# Changing a minibinder against inosine/xanthosine triphosphatase

The binder covered a largely nonpolar surface of inosine/xanthosine triphosphatase, made up of a helix near the N-terminus, the neighboring strands, and a loop and short helix toward the C-terminus. All structures and binding effects described here came from computation, and none was measured in a laboratory.

Target: MKILVGSENPVKINCTKVAFEKFFENVEVLPFSVPSSVADQPKNEETFEGAKNRVDALKMINDKQNLNADFFVGIEGGITQLYGKWFVTGIMCIMNSSGKIGFGTAPWFELLEVMYKEIEAGLELGSVTNKYLGE

Starting binder: NFMVIFLVLWYLYLKKKIKKYKRKKEEGIDDKEERFYLIKEIAGYEYTKGLIDKPGKPVDRAIKALD

Predicted structure:
């Protein structure tokens, strides 16, 4: 089972491997650093677009290099404003070998105001999340 | 810690759904759409756990205590 992941981030690689291993044997995850083509801290629909853009880039790599991958995985972390509040989540975009795509999300967490301010100041989303929510 | 409790509850939810899918598959019902949906949910859970589970891995330890 060959899976392409659109990031070299160990968290994104590991979550992909663990998820597919629940259902398949001999899972090989191949990471590629691909652009999201959205802001570094995506907001709202940009987070979905970033995840999909990574999948589209993986498909192009697969076809150019004849990798014959079974799945393509794009994962984008981002923040979303709903009900006057900011939430953090991860967006999972997965394409199969037939080109069918689907989206899923990580659990959503409301941001503390201090977290939002640090993210807006340019601090890395995973580090801020770990600092305040991982106590 | 509320976040640890939330992730443990999400783990139990996913564990139950995976078990139901596998039981149906053993009975000859291979629902590939359900599998595709579950893969996305599990990846999302593991992504969040990977971001927030501190050194010492309190979420992993809590899950081991339930097993």
């Amino acid at each position: 089972m060959k899976i392409l992941v659109g990031s070299e981030n160990p968290v994104k690689i590991n979550c992909t491997k663990v998820a597919f291993e629940k259902f398949f044997e001999n899972v090989e995850v191949l990471p590629f650093s691909v652009p999201s083509s959205v802001a570094d801290q995506p907001k709202n629909e940009e987070t979905f677009e970033g995840a999909k853009n990574r999948v589209d880039a993986l498909k192009m790599i697969n076809d150019k290099q004849n990798l014959n991958a079974d799945f393509f995985v794009g994962i984008e972390g981002g923040i979303t404003q709903l009900y006057g509040k900011w939430f953090v989540t991860g967006i999972m975009c997965i394409m199969n070998s037939s080109g069918k795509i689907g989206f899923g999300t990580a659990p959503w967490f409301e941001l503390l105001e201090v977290m939002y301010k640090e993210i807006e100041a340019g601090l890395e989303l995973g580090s801020v999340t770990n600092k305040y929510l991982g106590e | 810690n509320f976040m640890v409790i939330f992730l443990v509850l999400w783990y139990l939810y996913l564990k139950k759904k995976i078990k139901k899918y596998k039981r149906k598959k053993e009975e000859g019902i291979d629902d590939k759409e359900e599998r595709f949906y579950l893969i996305k949910e599990i990846a999302g859970y593991e992504y969040t756990k990977g971001l927030i589970d501190k050194p010492g891995k309190p979420v992993d330890r809590a899950i081991k205590a339930l097993d």

The 67-residue binder laid its second helix across this surface, with its first helix adding contacts alongside. Each mutant was compared with the parent, meaning the best design up to that point.

## Asn1Leu + Leu7Gln + Lys54Glu

Asn1Leu + Leu7Gln + Lys54Glu decreased predicted affinity. Binder loop residue Lys54 had rested against target Gly134 and Glu135, whereas Glu54 only grazed Asn130 and Glu135. Placing a negative charge near Glu135 may have been unfavorable, although binder Arg61 gained a salt bridge to it. Leu1 and Gln7 made little or no contact, and binder Trp10 lost target Pro107. The parent was kept.

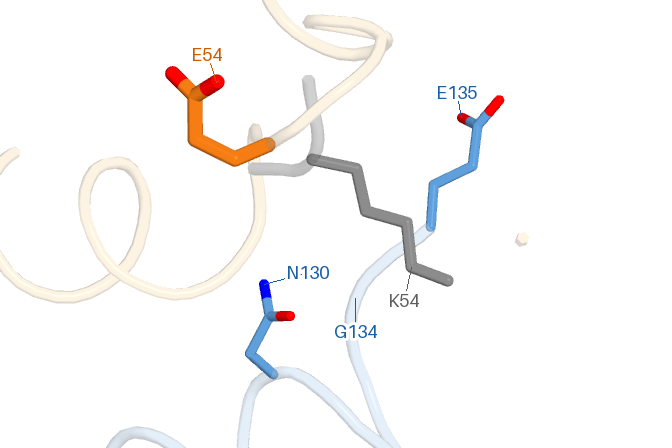
Lys54Glu beside target Asn130, Gly134 and Glu135, with the old side chain gray, the new one orange and target residues blue. Here and below, any dashes link polar atoms that lie close in one sampled model; some don't hold up in repeat predictions, and the text doesn't count them.

## Ile39Phe + Lys40Leu + Glu46Phe

Predicted affinity fell sharply with Ile39Phe + Lys40Leu + Glu46Phe. In the parent's second helix, Ile39 had contacted target Phe20 and Phe23, Lys40 had lain across Ile94 and Gly102 through Gly104, and Glu46 had met Cys15 and Val18. The mutant could not be placed reliably on the target. Two new rings may have crowded the interface, but no single change could be blamed.

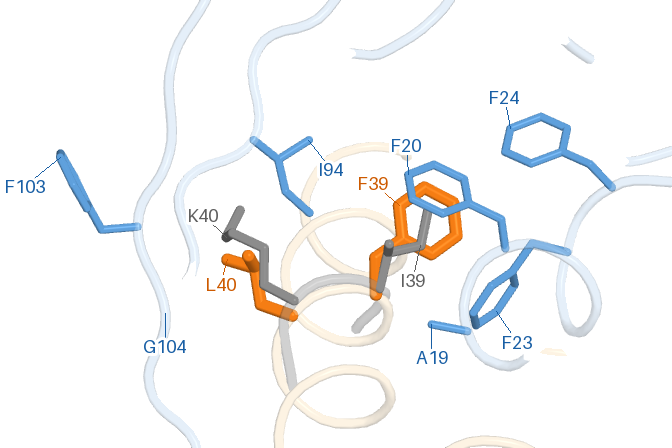
Lys40Leu and Ile39Phe near target Phe20, Phe23, Ile94 and Phe103.

## Tyr21Ile + Phe36Val + Glu46Phe

Tyr21Ile + Phe36Val + Glu46Phe also produced a large decrease in predicted affinity and left the binding position uncertain. It removed binder rings that had touched target Phe23 (Tyr21) and Phe71, Ile94, Ile101 and Gly102 (Phe36). Valine was probably too short to cover that strand patch. Glu46Phe, shared with the previous mutant, was another suspect.

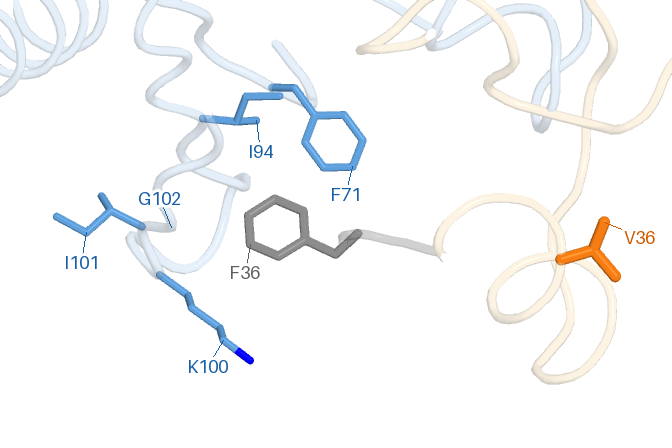
Phe36Val, with the mutant laid onto the parent's pose, near target Phe71, Ile94 and Ile101.

## Asn1Tyr

Asn1Tyr alone decreased predicted affinity greatly, and no dependable complex emerged. The binder's terminal asparagine had only brushed target Glu135, so its contacts did not explain the loss.

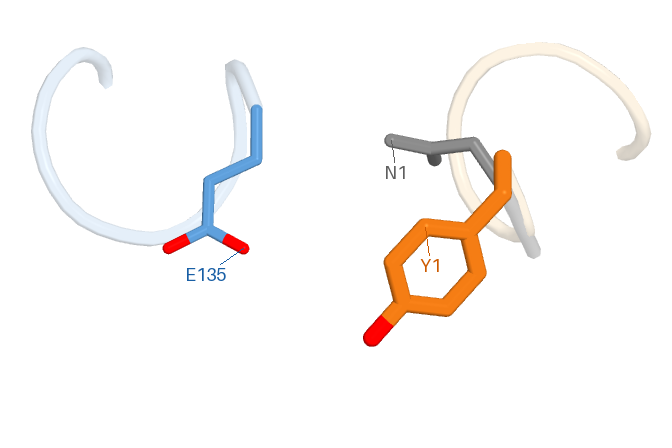
Asn1Tyr beside target Glu135.

## Tyr11His

With Tyr11His, predicted affinity increased. Neither side chain at this first-helix position touched the target consistently, and binder Lys54 lost its contact with target Gly134, so the interface offered no explanation. This mutant became the parent.

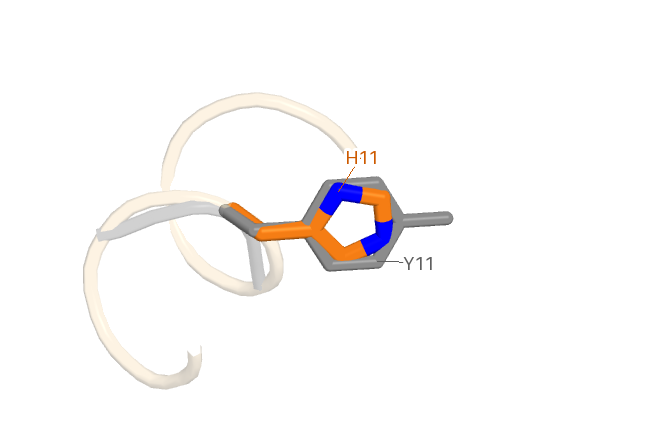
Tyr11His, with no target residue close enough to be drawn.

## Lys40Leu + Ile42Val + Gly44Ala

Lys40Leu + Ile42Val + Gly44Ala increased predicted affinity, and all three changes were carried forward. Binder Leu40 kept the lysine's strand contacts and added target Met92, plausibly suiting this nonpolar patch better than a charged side chain. Ala44 also settled against Met92, which glycine had hardly reached, and alanine generally favors helices. The smaller Val42 retained target Ala19 and Phe23 but gave up Lys22. Individual contributions could not be separated, though Leu40 was evidently tolerable despite its appearance in the earlier triple mutant.

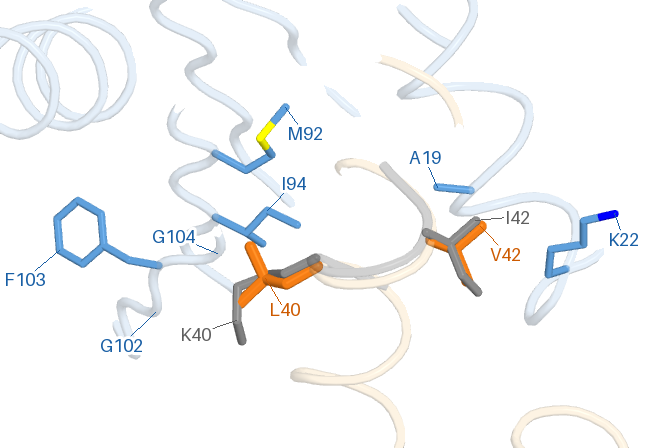
Lys40Leu and Ile42Val near target Ala19, Lys22, Met92, Ile94 and Phe103.

## Thr48Trp

Thr48Trp lowered predicted affinity. Binder Thr48 had touched target Pro107, while the tryptophan instead reached Val88, Ala106, Phe109 and Thr129. Binder Leu51 meanwhile lost target Val11. The bulky ring may have disturbed how the helix sat, offsetting its wider contact, and threonine stayed.

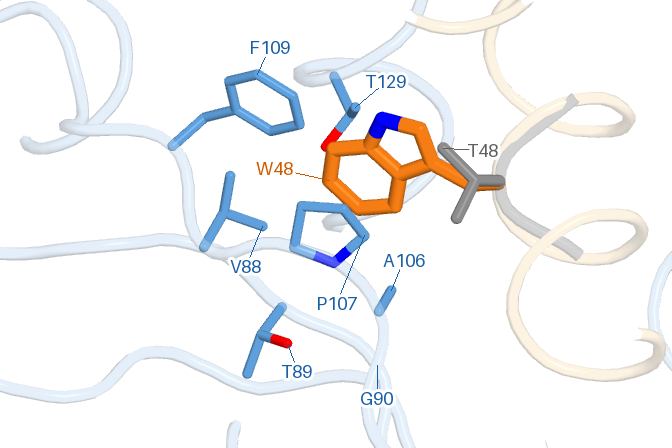
Thr48Trp among target Val88, Ala106, Pro107, Phe109 and Thr129.

## Arg35Gln

Predicted affinity was essentially unchanged by Arg35Gln. Both binder side chains lay against target Phe23 and Phe24, suggesting that this contact did not need a positive charge. The parent kept its arginine.

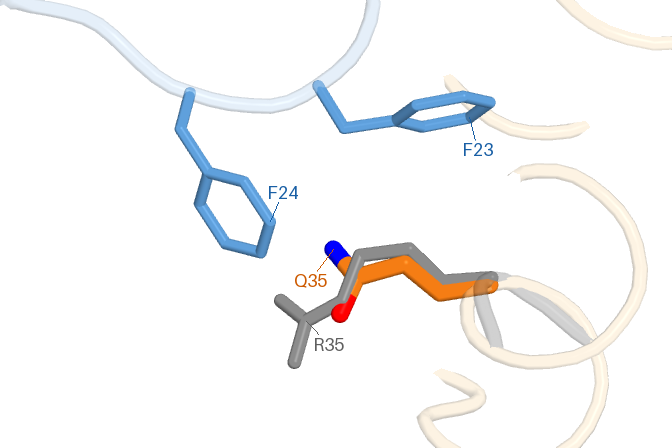
Arg35Gln beside target Phe23 and Phe24.

## Val42Ile + Ala43Leu + Ile52Tyr

An increase in predicted affinity followed Val42Ile + Ala43Leu + Ile52Tyr, which became the parent. Restoring binder Ile42 recovered contact with target Lys22. Leu43 pressed against Cys15, Thr16 and Ala19 on the target helix, which alanine had scarcely reached. Where Ile52 had met only target Leu133, Tyr52 also covered Phe109, Thr129, Asn130 and Gly134.

Fuller packing on both patches probably outweighed the loss of binder Leu51's backbone hydrogen bond to target Asn130, but the gain belonged to the three changes together.

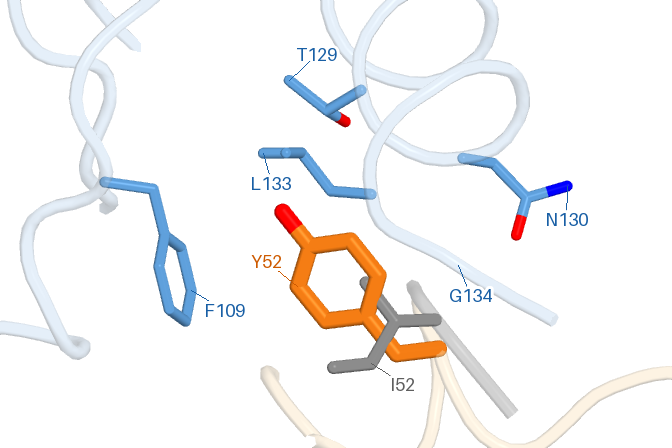
Ile52Tyr among target Phe109, Thr129, Asn130, Leu133 and Gly134.

## Arg35Tyr + Phe36Glu + Leu51Asn

Arg35Tyr + Phe36Glu + Leu51Asn caused a steep drop in predicted affinity. Binder Tyr35 kept target Phe23 and Phe24, and position 51 remained marginal. The clearest difference was at binder position 36, where broad packing over the target strands, including Phe71, Ile94 and Ile101, gave way to a hydrogen bond with Asn96. That exchange probably contributed to the drop.

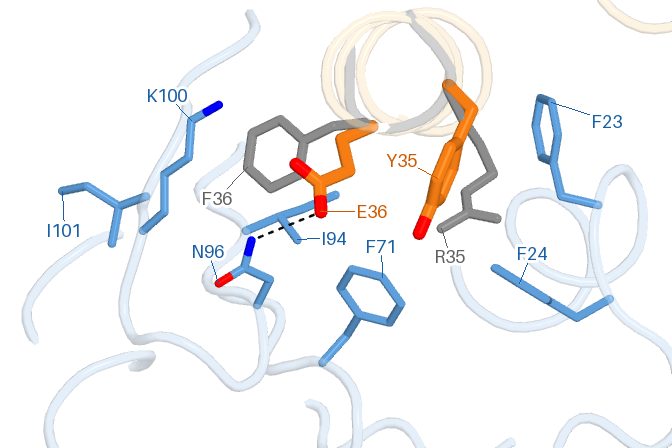
Phe36Glu and Arg35Tyr near target Phe23, Phe24, Phe71, Ile94 and Asn96.

## Leu38Ile + Glu46Asn + Tyr52Trp

Predicted affinity decreased with Leu38Ile + Glu46Asn + Tyr52Trp. Binder Ile38 still met target Phe23, and Asn46 still met Cys15 and Val18. Trp52 held on to Phe109, Leu133 and Gly134 but lost Thr129 and Asn130. The larger ring may have fitted less well than tyrosine, although it was not tested alone.

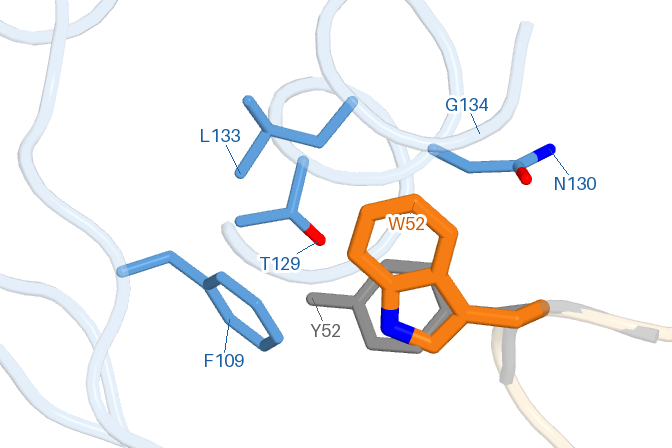
Tyr52Trp near target Phe109, Thr129, Asn130, Leu133 and Gly134.

## Phe36Glu

On its own, Phe36Glu decreased predicted affinity. The binder's glutamate touched target Phe71 and hydrogen-bonded to Asn96, but lost Ile94 and Lys100 through Gly102. A polar bond apparently could not replace the ring's nonpolar coverage. The decrease was smaller than in the triple mutant containing Glu36, suggesting that Arg35Tyr, Leu51Asn or both had added to that loss.

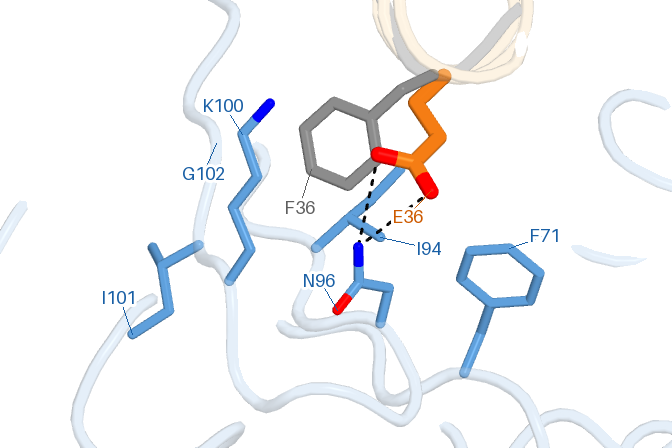
Phe36Glu near target Phe71, Ile94, Asn96 and Ile101.

## Phe6Tyr + Glu46Asn + Tyr47Pro

Phe6Tyr + Glu46Asn + Tyr47Pro brought a large decrease in predicted affinity. Binder Tyr47 had bridged the target's helix (Val11, Lys12, Cys15) and strands (Ile75, Met92), but proline retained only Cys15. Proline also lacks the backbone NH needed for helical hydrogen bonding, making it the likeliest cause. Binder Asn46 lost target Val18, while Tyr6 preserved the contact with Pro107.

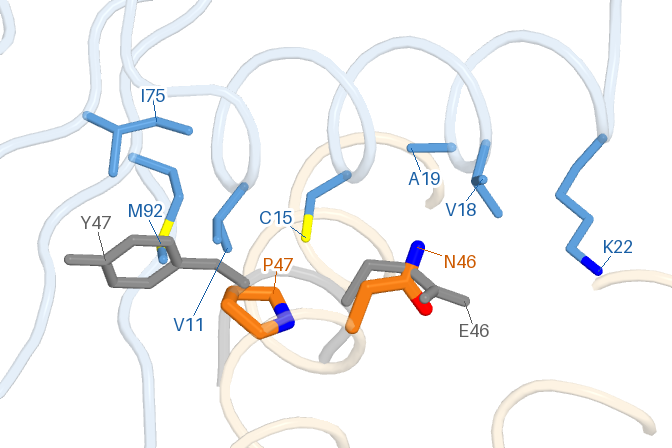
Tyr47Pro and Glu46Asn near target Val11, Cys15, Val18, Ile75 and Met92.

## Ile42Leu + Ala44Arg + Tyr52Arg

Predicted affinity went down with Ile42Leu + Ala44Arg + Tyr52Arg. Binder Leu42 lost target Phe23, and Arg52 kept only Phe109 of the tyrosine's partners. Arg44 gained packing against target Met92, Gly104 and Thr105, plus a hydrogen bond to the Thr105 backbone. Those gains seemingly did not repay the lost packing, or carried a cost of their own by bringing charge onto a nonpolar patch.

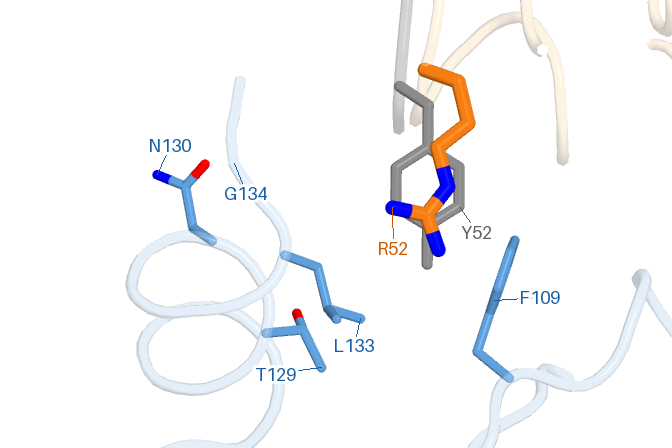
Tyr52Arg near target Phe109, Thr129, Asn130, Leu133 and Gly134.

## Phe6Gln

Phe6Gln left predicted affinity about the same. The glutamine gave up the binder ring's contact with target Pro107, so this first-helix contact appeared to contribute little. The parent was retained.

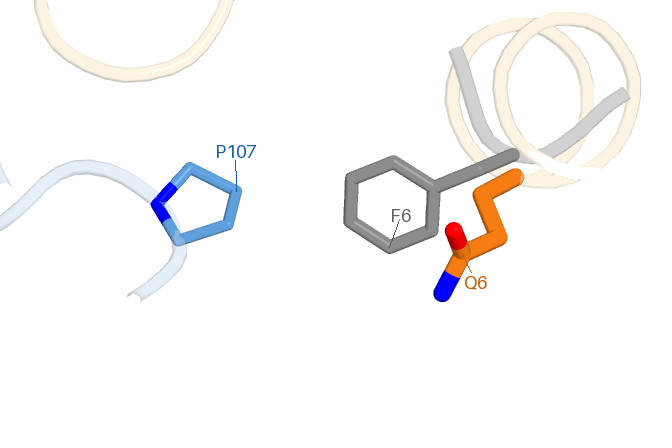
Phe6Gln beside target Pro107.

## Met3Leu + Arg35Gln + Leu40Lys

Met3Leu + Arg35Gln + Leu40Lys decreased predicted affinity substantially. Binder Leu3 still touched target Phe109, while Gln35 kept Phe24 but lost Phe23. Lys40 formed a hydrogen bond to the target's Phe103 backbone but lost Met92, and neighboring binder Ile39 lost target Ile94. Since Arg35Gln had been neutral in an earlier parent, returning a charge to position 40 was the most plausible cause, though it was not isolated.

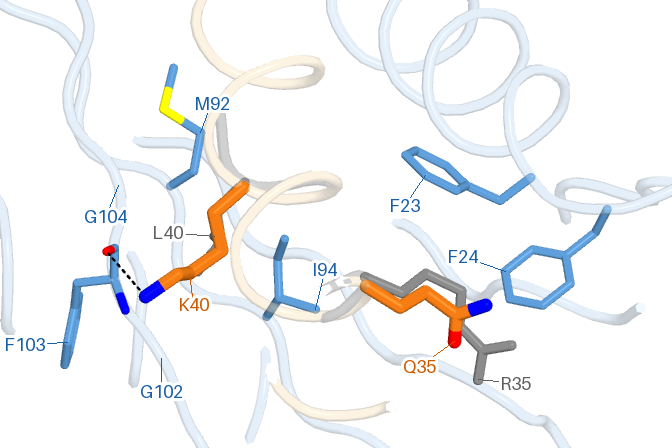
Leu40Lys and Arg35Gln near target Phe23, Phe24, Met92, Ile94 and Phe103.

## The best design

The best design was the parent produced by Val42Ile + Ala43Leu + Ile52Tyr. Relative to the start, it carried Tyr11His + Lys40Leu + Ala43Leu + Gly44Ala + Ile52Tyr, with position 42 back at isoleucine. Its predicted affinity was far higher, and its interface was modelled with confidence.

Final binder: NFMVIFLVLWHLYLKKKIKKYKRKKEEGIDDKEERFYLILEILAYEYTKGLYDKPGKPVDRAIKALD

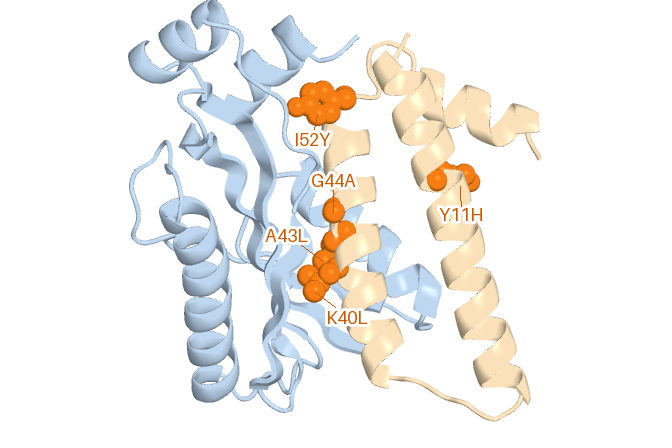
The whole final complex, with the target pale blue, the binder pale orange and side chains that differ from the start shown as orange spheres.

## What this target wants from a binder

The predictions favored well-fitted nonpolar packing along the binder's second helix. Over the target strands, that meant an aromatic ring at binder position 36, against Phe71 and Ile94, and leucine at 40, against Met92 and Ile94. Along the target helix, it meant aliphatic side chains at binder positions 39, 42 and 43. Tyrosine at 47 spanned helix and strands, and tyrosine at 52 covered target Phe109 and the Leu133 region. Small residues sufficed at binder positions 44 and 48, positions 6 and 35 each tolerated glutamine, and His11 helped without a steady contact.

The predictions argued against glutamate at binder position 36, tryptophan at 48 and tyrosine at 1, each tested alone. Combined changes also cast doubt on lysine at 40, phenylalanine at 46, proline at 47, and tryptophan or arginine at 52. Mutants that traded nonpolar packing for a new hydrogen bond repeatedly lost predicted affinity.